Student: What is the starting design, and how does it sit on its target?

The target is a DUF2267 domain-containing protein from an Acidobacteriota bacterium: MKFTGFDLFDSTIQRTNSWLKELMTELNWSDHRKTYLAFRCVLHALRDHLPMNEAIHFGERLPLLIRGFYFDHWNPAGKPLVFRTRIEFLSALSDCLARDGQSAVDGEVLARAVFRLLDRKVTEGEIDDVRHLFPAAVLELWPPSLRAA

The starting design is a 71-residue minibinder: MLTEEQVQEIEKYADELAEKVKDDQEAERAGLAYLGRALALGANEEEIVEFGKRAEELVEEWQERLKKENQ

Folding the sequences together gives this model.
């Protein structure tokens, strides 16, 4: 049931908390800022690999608060960045993590956790549209999950 | 957990947002920006809910101000 205009942000807050809590639980992290920065790095790597229209469409599937930092600092010039191998993808992720003071974070573990989160939170058809834009070697980090069952 | 300085930074940002709000849609976007700042500073689950309630109050205050200015 929908109430007064005082419910304006409730949905995006509930969804944002759910996403971050699930990610922290899977990674066994308790630091909210660490989680925010790491999640942002993976979302930025995904965004920067997608052609502009696909990056915009994927952003529309994110809760409004998460969408905000997904689009933060986006420079679409020179995009998409082509990641042909998972090492290229993980290197881009590692560079972002290092800039945020998080060099100790295991980028592969992080990327797999975020991809599993996206599989749970975004509808199958929409997430499959994003997946098919990655080469098979990168998709080793993002195998089809049992969430479709 | 946010420090006192971080909370003060978020509230100062709310004051800056308030000066720029010119219509109801801008008020709603400013409320989201306020919440986004709290999240970026590392607000935990309970804190973001509390800032959410505050953001709704701020948006209402800003929209009521605009109504009075139009009367």

Tutor: It binds mainly through its second and third helices in the model. Binder Leu32, Leu35, Ala55 and Val59 surround target Phe9, while binder Leu39 meets target Tyr36, Leu65 and Phe69. Binder Glu45 and Glu56 add hydrogen bonds. All structures and outcomes here are computed rather than measured. Each design is compared with the parent sequence, the best so far.

Student: Is L32V a favourable change for binding?

Tutor: No, it is predicted to be strongly unfavourable. Binder Leu32, in helix 2, rests against target Phe9 and Leu64. Valine keeps Leu64 and picks up Leu65 but loses Phe9, suggesting that it is too short to reach that ring.

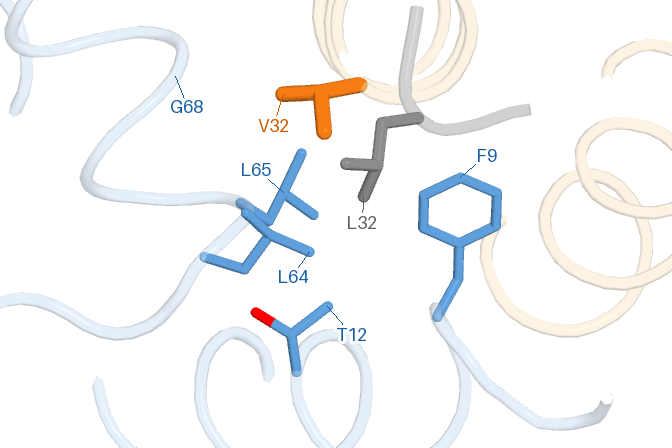
L32V near target Phe9, Leu64 and Leu65, with the old side chain gray, the new one orange and target residues blue. In every panel, a dashed line is a polar contact in that particular model; the text follows the consensus of the predictions, so the two can differ.

Student: Does L35M gain or lose affinity?

Tutor: It loses predicted affinity. At binder position 35, a turn further along, leucine and methionine both touch target Phe9, Ile13 and Leu65. The contacts don't explain the loss, though flexible methionine may fill the space less snugly.

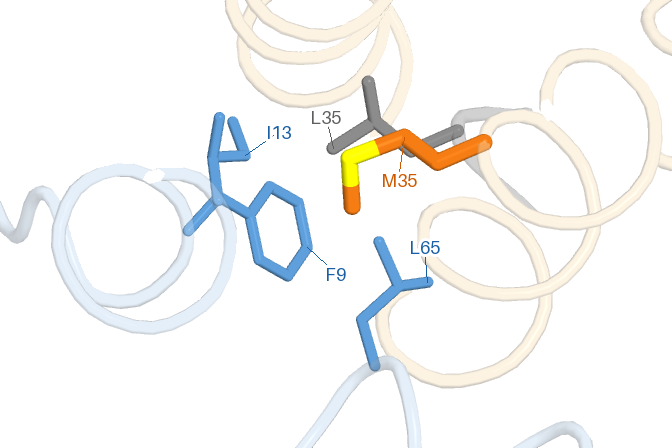
L35M beside target Phe9, Ile13 and Leu65.

Student: Does L35F/E56F represent an improvement?

Tutor: No, a large predicted regression. The variant has no reliable placement on the target. It replaces both binder Leu35, in the hydrophobic patch, and Glu56, which hydrogen-bonds to the backbone of target Leu8 and Phe9. Two new rings might crowd the site, but this design cannot separate their effects.

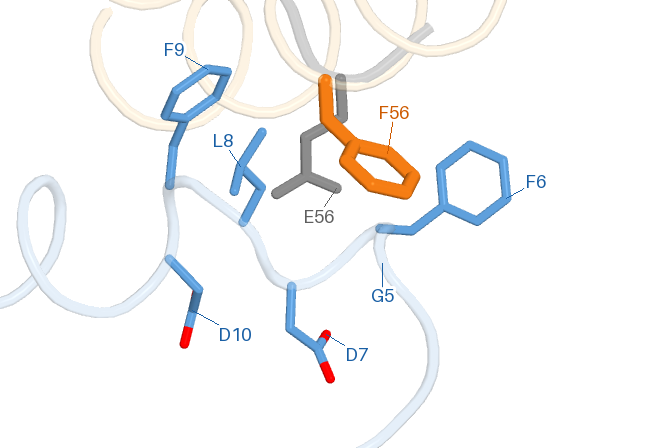
E56F near target Asp7, Leu8 and Phe9, with the variant laid onto the earlier design's pose.

Student: Suppose someone swaps in E56F alone. Is that an upgrade?

Tutor: No, a steep downgrade in the prediction. The new ring on helix 3 touches target Gly5, Phe6 and Phe9, but cannot make glutamate's hydrogen bonds. Binder Leu35 also loses target Phe9, so the ring probably disturbs the neighbouring packing. This change needs no help from L35F to do harm.

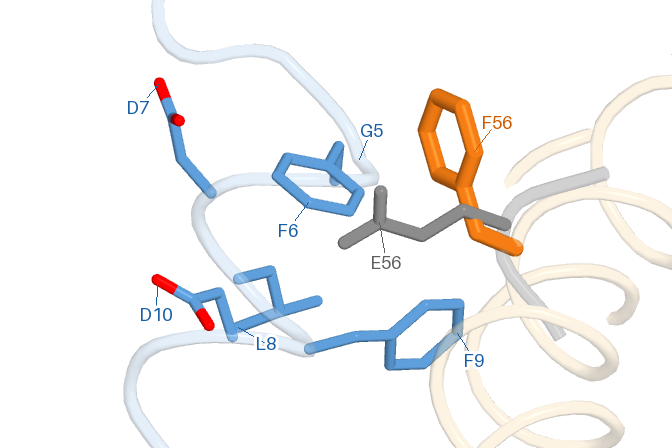
E56F beside target Gly5, Phe6, Asp7, Leu8 and Phe9.

Student: Is E28D/L32M favourable?

Tutor: No, the model finds it very unfavourable. In helix 2, binder Glu28 leans on target Leu8, whereas the shorter aspartate finds no lasting partner. Binder Met32 keeps target Phe9 and Leu64 and adds Thr12. However, the binder shifts: its Ala55 and Val59 leave target Phe9, and its Glu56 leaves target Asp7. Either change could be responsible.

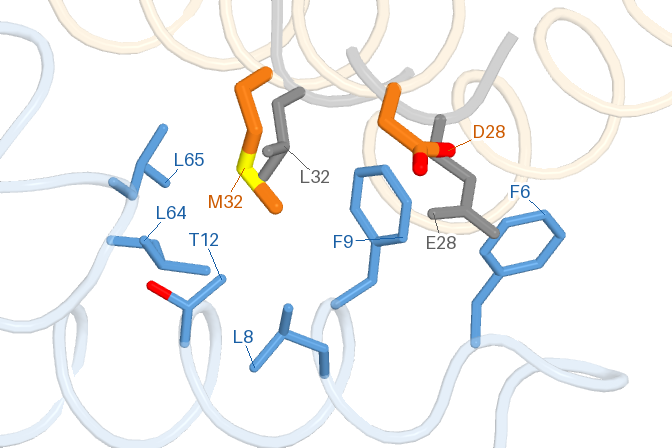
E28D/L32M near target Leu8, Phe9, Thr12 and Leu64.

Student: Does E45A gain or lose affinity?

Tutor: It gains predicted affinity and becomes the parent sequence. Binder Glu45, early in helix 3, touches target Asn17 and forms a backbone hydrogen bond with it. Alanine preserves both, so the contacts leave the gain unexplained. Perhaps it helps to shed a flexible, charged side chain that the bond doesn't need.

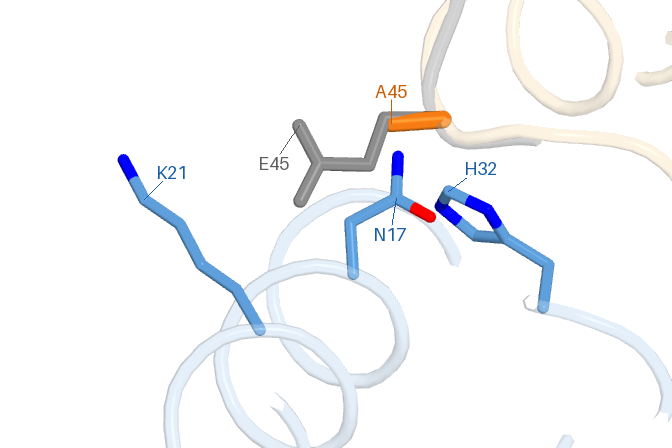
E45A near target Asn17, Lys21 and His32.

Student: Does G36I improve binding?

Tutor: Yes, it is a predicted improvement, and it joins E45A in the parent sequence. Binder Gly36, in helix 2, only grazes target Leu65. Isoleucine settles against target Leu65, Gly68 and Phe69. It plausibly fills a hydrophobic gap, with the target's glycine leaving room for its bulk.

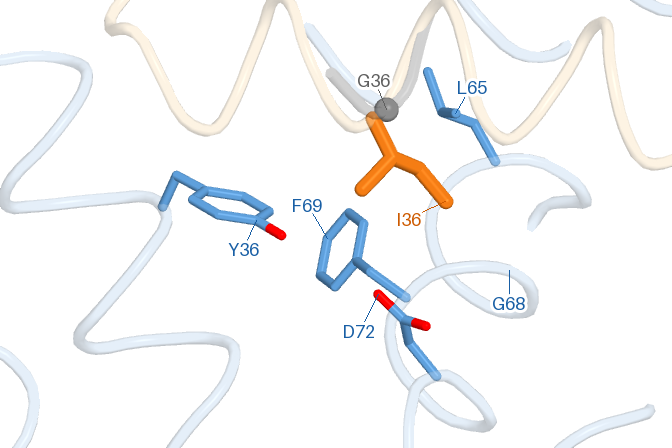
G36I beside target Leu65, Gly68 and Phe69.

Student: Would I36V/L41F be an upgrade?

Tutor: No, a major computed downgrade. Binder Val36 keeps target Gly68 and Phe69 but loses Leu65. At binder position 41, leucine and phenylalanine both merely brush target Arg33. Binder Asn44 also loses target His32, and binder Ala45 stops nestling against target Asn17. The smaller valine, the bulkier ring or both may unsettle this end of the interface.

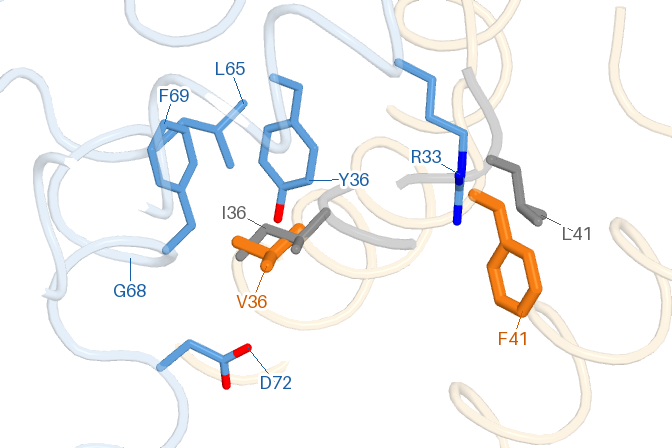
I36V/L41F near target Arg33, Leu65, Gly68 and Phe69.

Student: Is E60K favourable?

Tutor: It is predicted to be neutral, so the parent sequence keeps glutamate. Binder position 60, in helix 3, hardly reaches target Phe6 with either side chain. Reversing a charge this peripheral apparently matters little.

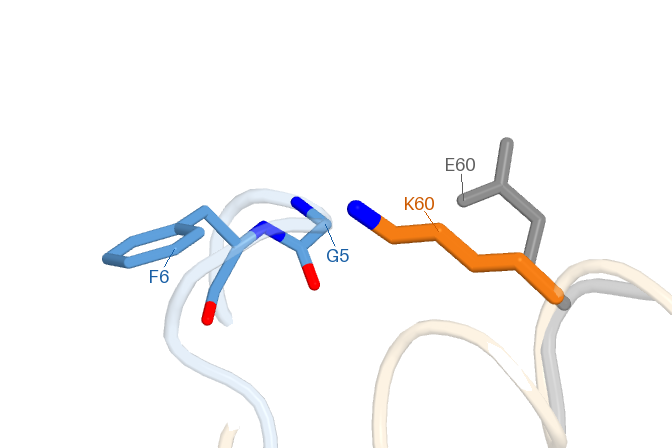
E60K near target Gly5 and Phe6.

Student: Does A40P/N44S gain or lose affinity?

Tutor: It loses a great deal of predicted affinity, and its placement becomes uncertain. In the parent sequence, binder Ala40 touches target Tyr36 and makes a backbone hydrogen bond with target Arg33, while binder Asn44, in the loop, meets target His32. Proline could distort helix 2, and serine may be too short for His32, but neither is tested alone.

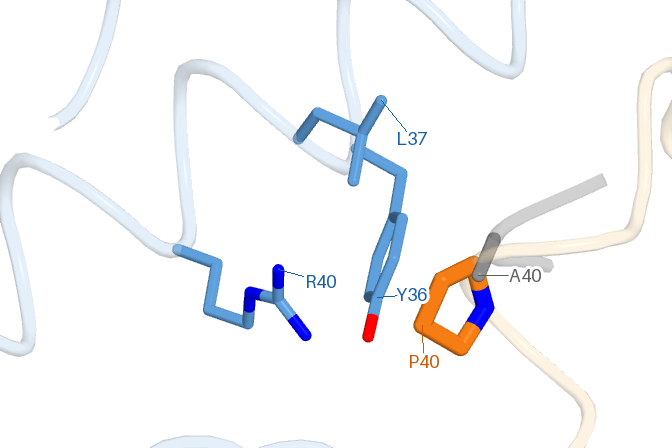
A40P near target Tyr36, Leu37 and Arg40.

Student: Is E56Y an improvement?

Tutor: No, a predicted regression. In the current parent sequence, binder Glu56 lies against target Phe6 and Phe9. Tyrosine keeps both and adds Gly5, yet the extra contact doesn't pay. Together with E56F, this suggests that an aromatic ring fits poorly against this target loop.

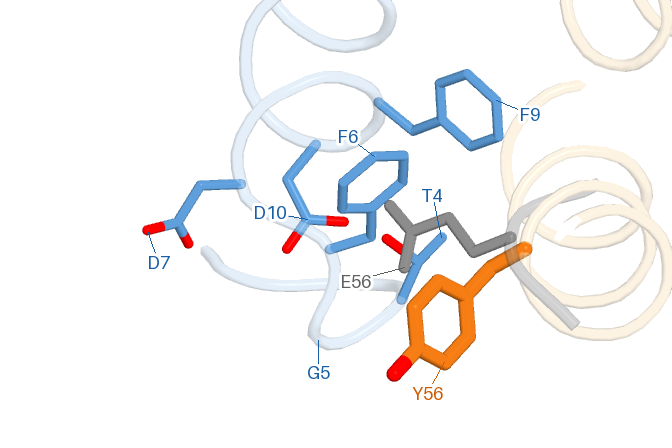
E56Y beside target Gly5, Phe6 and Phe9.

Student: Suppose we swap in A43S/A45H. Is that an upgrade?

Tutor: No, it is modelled as a severe downgrade, with no dependable binding position. Binder Ala43, in the loop, only skims target His32, while binder Ala45 sits against target Asn17. Histidine might crowd that close approach, or serine might alter the loop. The pair leaves the cause open.

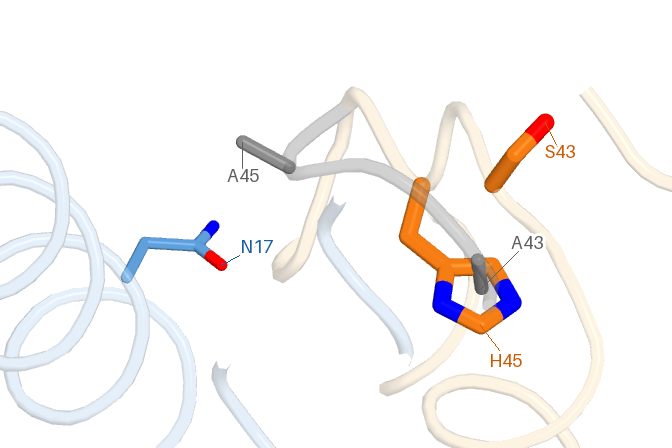
A43S/A45H near target Asn17, with the variant laid onto the earlier design's pose.

Student: Is V49I favourable?

Tutor: No, it is computed to be highly unfavourable. Binder Val49, in helix 3, makes only glancing contact with target Ile13, Gln14 and Asn17, yet isoleucine leaves the model without a convincing arrangement. Such light contacts don't account for that, though there may be no room for another carbon.

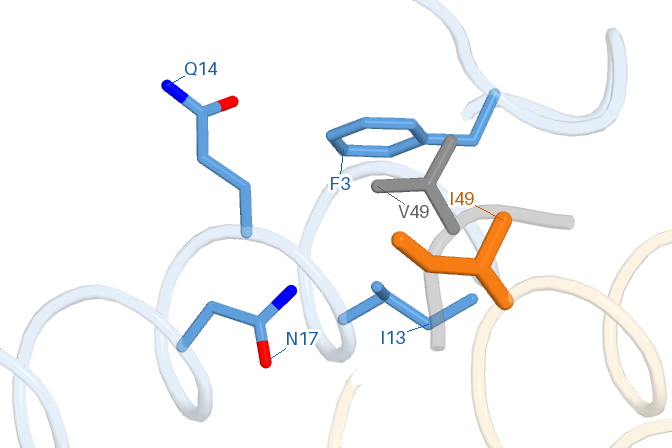
V49I near target Ile13, Gln14 and Asn17.

Student: Does L41A/I48L gain or lose affinity?

Tutor: It gains predicted affinity, and both changes enter the parent sequence. Binder Ala41 stays at the fringe of target Arg33, as leucine does. Binder Leu48, in helix 3, meets target Ile13, as isoleucine does, while binder Ala40 loses its packing on target Tyr36. These contacts don't reveal the benefit. Leucine may suit the helix or the site better, but neither change earns separate credit.

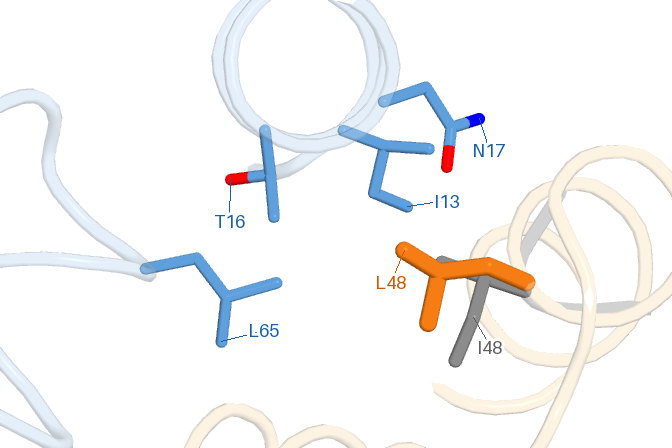
I48L beside target Ile13, Thr16, Asn17 and Leu65.

Student: Does L39I/A55G represent an improvement?

Tutor: No, a large regression is predicted. Binder Ile39 retains target Tyr36 and Leu65 but loses Phe69, and binder Gly55 scarcely reaches target Phe9, which alanine's methyl group contacts. Binder Glu28 and Leu35 also lose target Leu8 and Leu65, respectively. Binder Ala40 gains target Tyr36, and binder Glu56 trades its proximity to target Asp7 for Phe6, but that doesn't compensate. Thinner hydrophobic packing is a likely cause, with either change or both to blame.

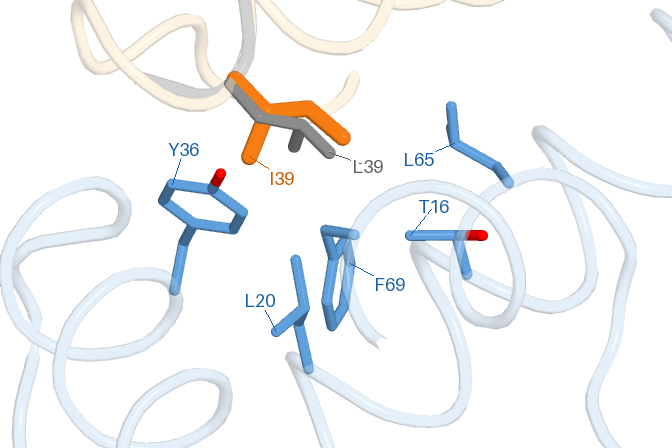
L39I near target Tyr36, Leu65 and Phe69.

Student: Would E56Q be an upgrade?

Tutor: No, more of a wash in the prediction, so glutamate stays. Binder Glu56 touches target Phe9 and hydrogen-bonds to its backbone, but lies near the like charge of target Asp7. Glutamine removes that repulsion, still touches Asp7 and bonds to the backbone of target Leu8 instead, while losing Phe9. The gains and losses may cancel.

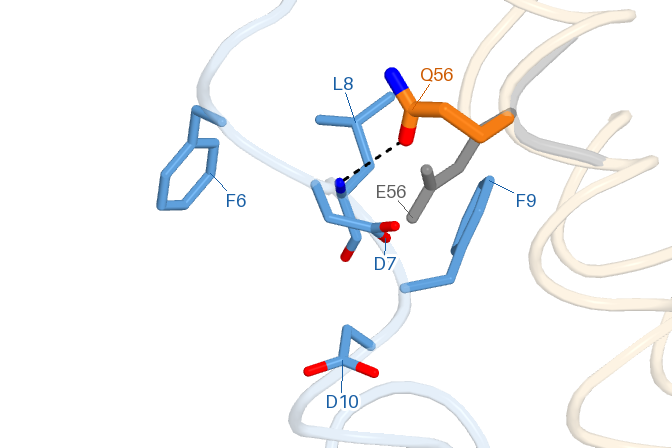
E56Q beside target Asp7, Leu8 and Phe9.

Student: Which design is best overall?

Tutor: The one carrying G36I/L41A/E45A/I48L. It is predicted to bind far better than the start, with a confidently modelled interface.

Its sequence is: MLTEEQVQEIEKYADELAEKVKDDQEAERAGLAYLIRALAAGANAEELVEFGKRAEELVEEWQERLKKENQ

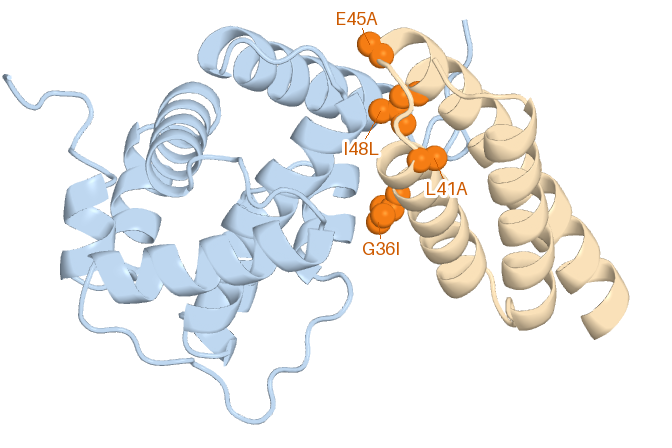
The final complex, with the target pale blue, the binder pale orange and side chains that differ from the start as orange spheres.

Student: What does this target want from a binder?

Tutor: The predictions favour closely fitted aliphatic side chains over its hydrophobic patch. Binder Leu32, Leu35, Ala55 and Val59 enclose target Phe9, binder Ile36 and Leu39 cover target Phe69 and its neighbours, and binder Leu48 meets target Ile13. Around the edge, they favour alanine at binder position 45, preserving the backbone bond to target Asn17, and glutamate or glutamine at 56, able to bond to the target loop's backbone. Binder position 60 tolerates either charge.

They disfavour aromatic rings at binder position 56, and even conservative changes such as valine at 32, methionine at 35 or isoleucine at 49. Proline at 40, histidine at 45 and glycine at 55 call for caution, although each appears only alongside another change.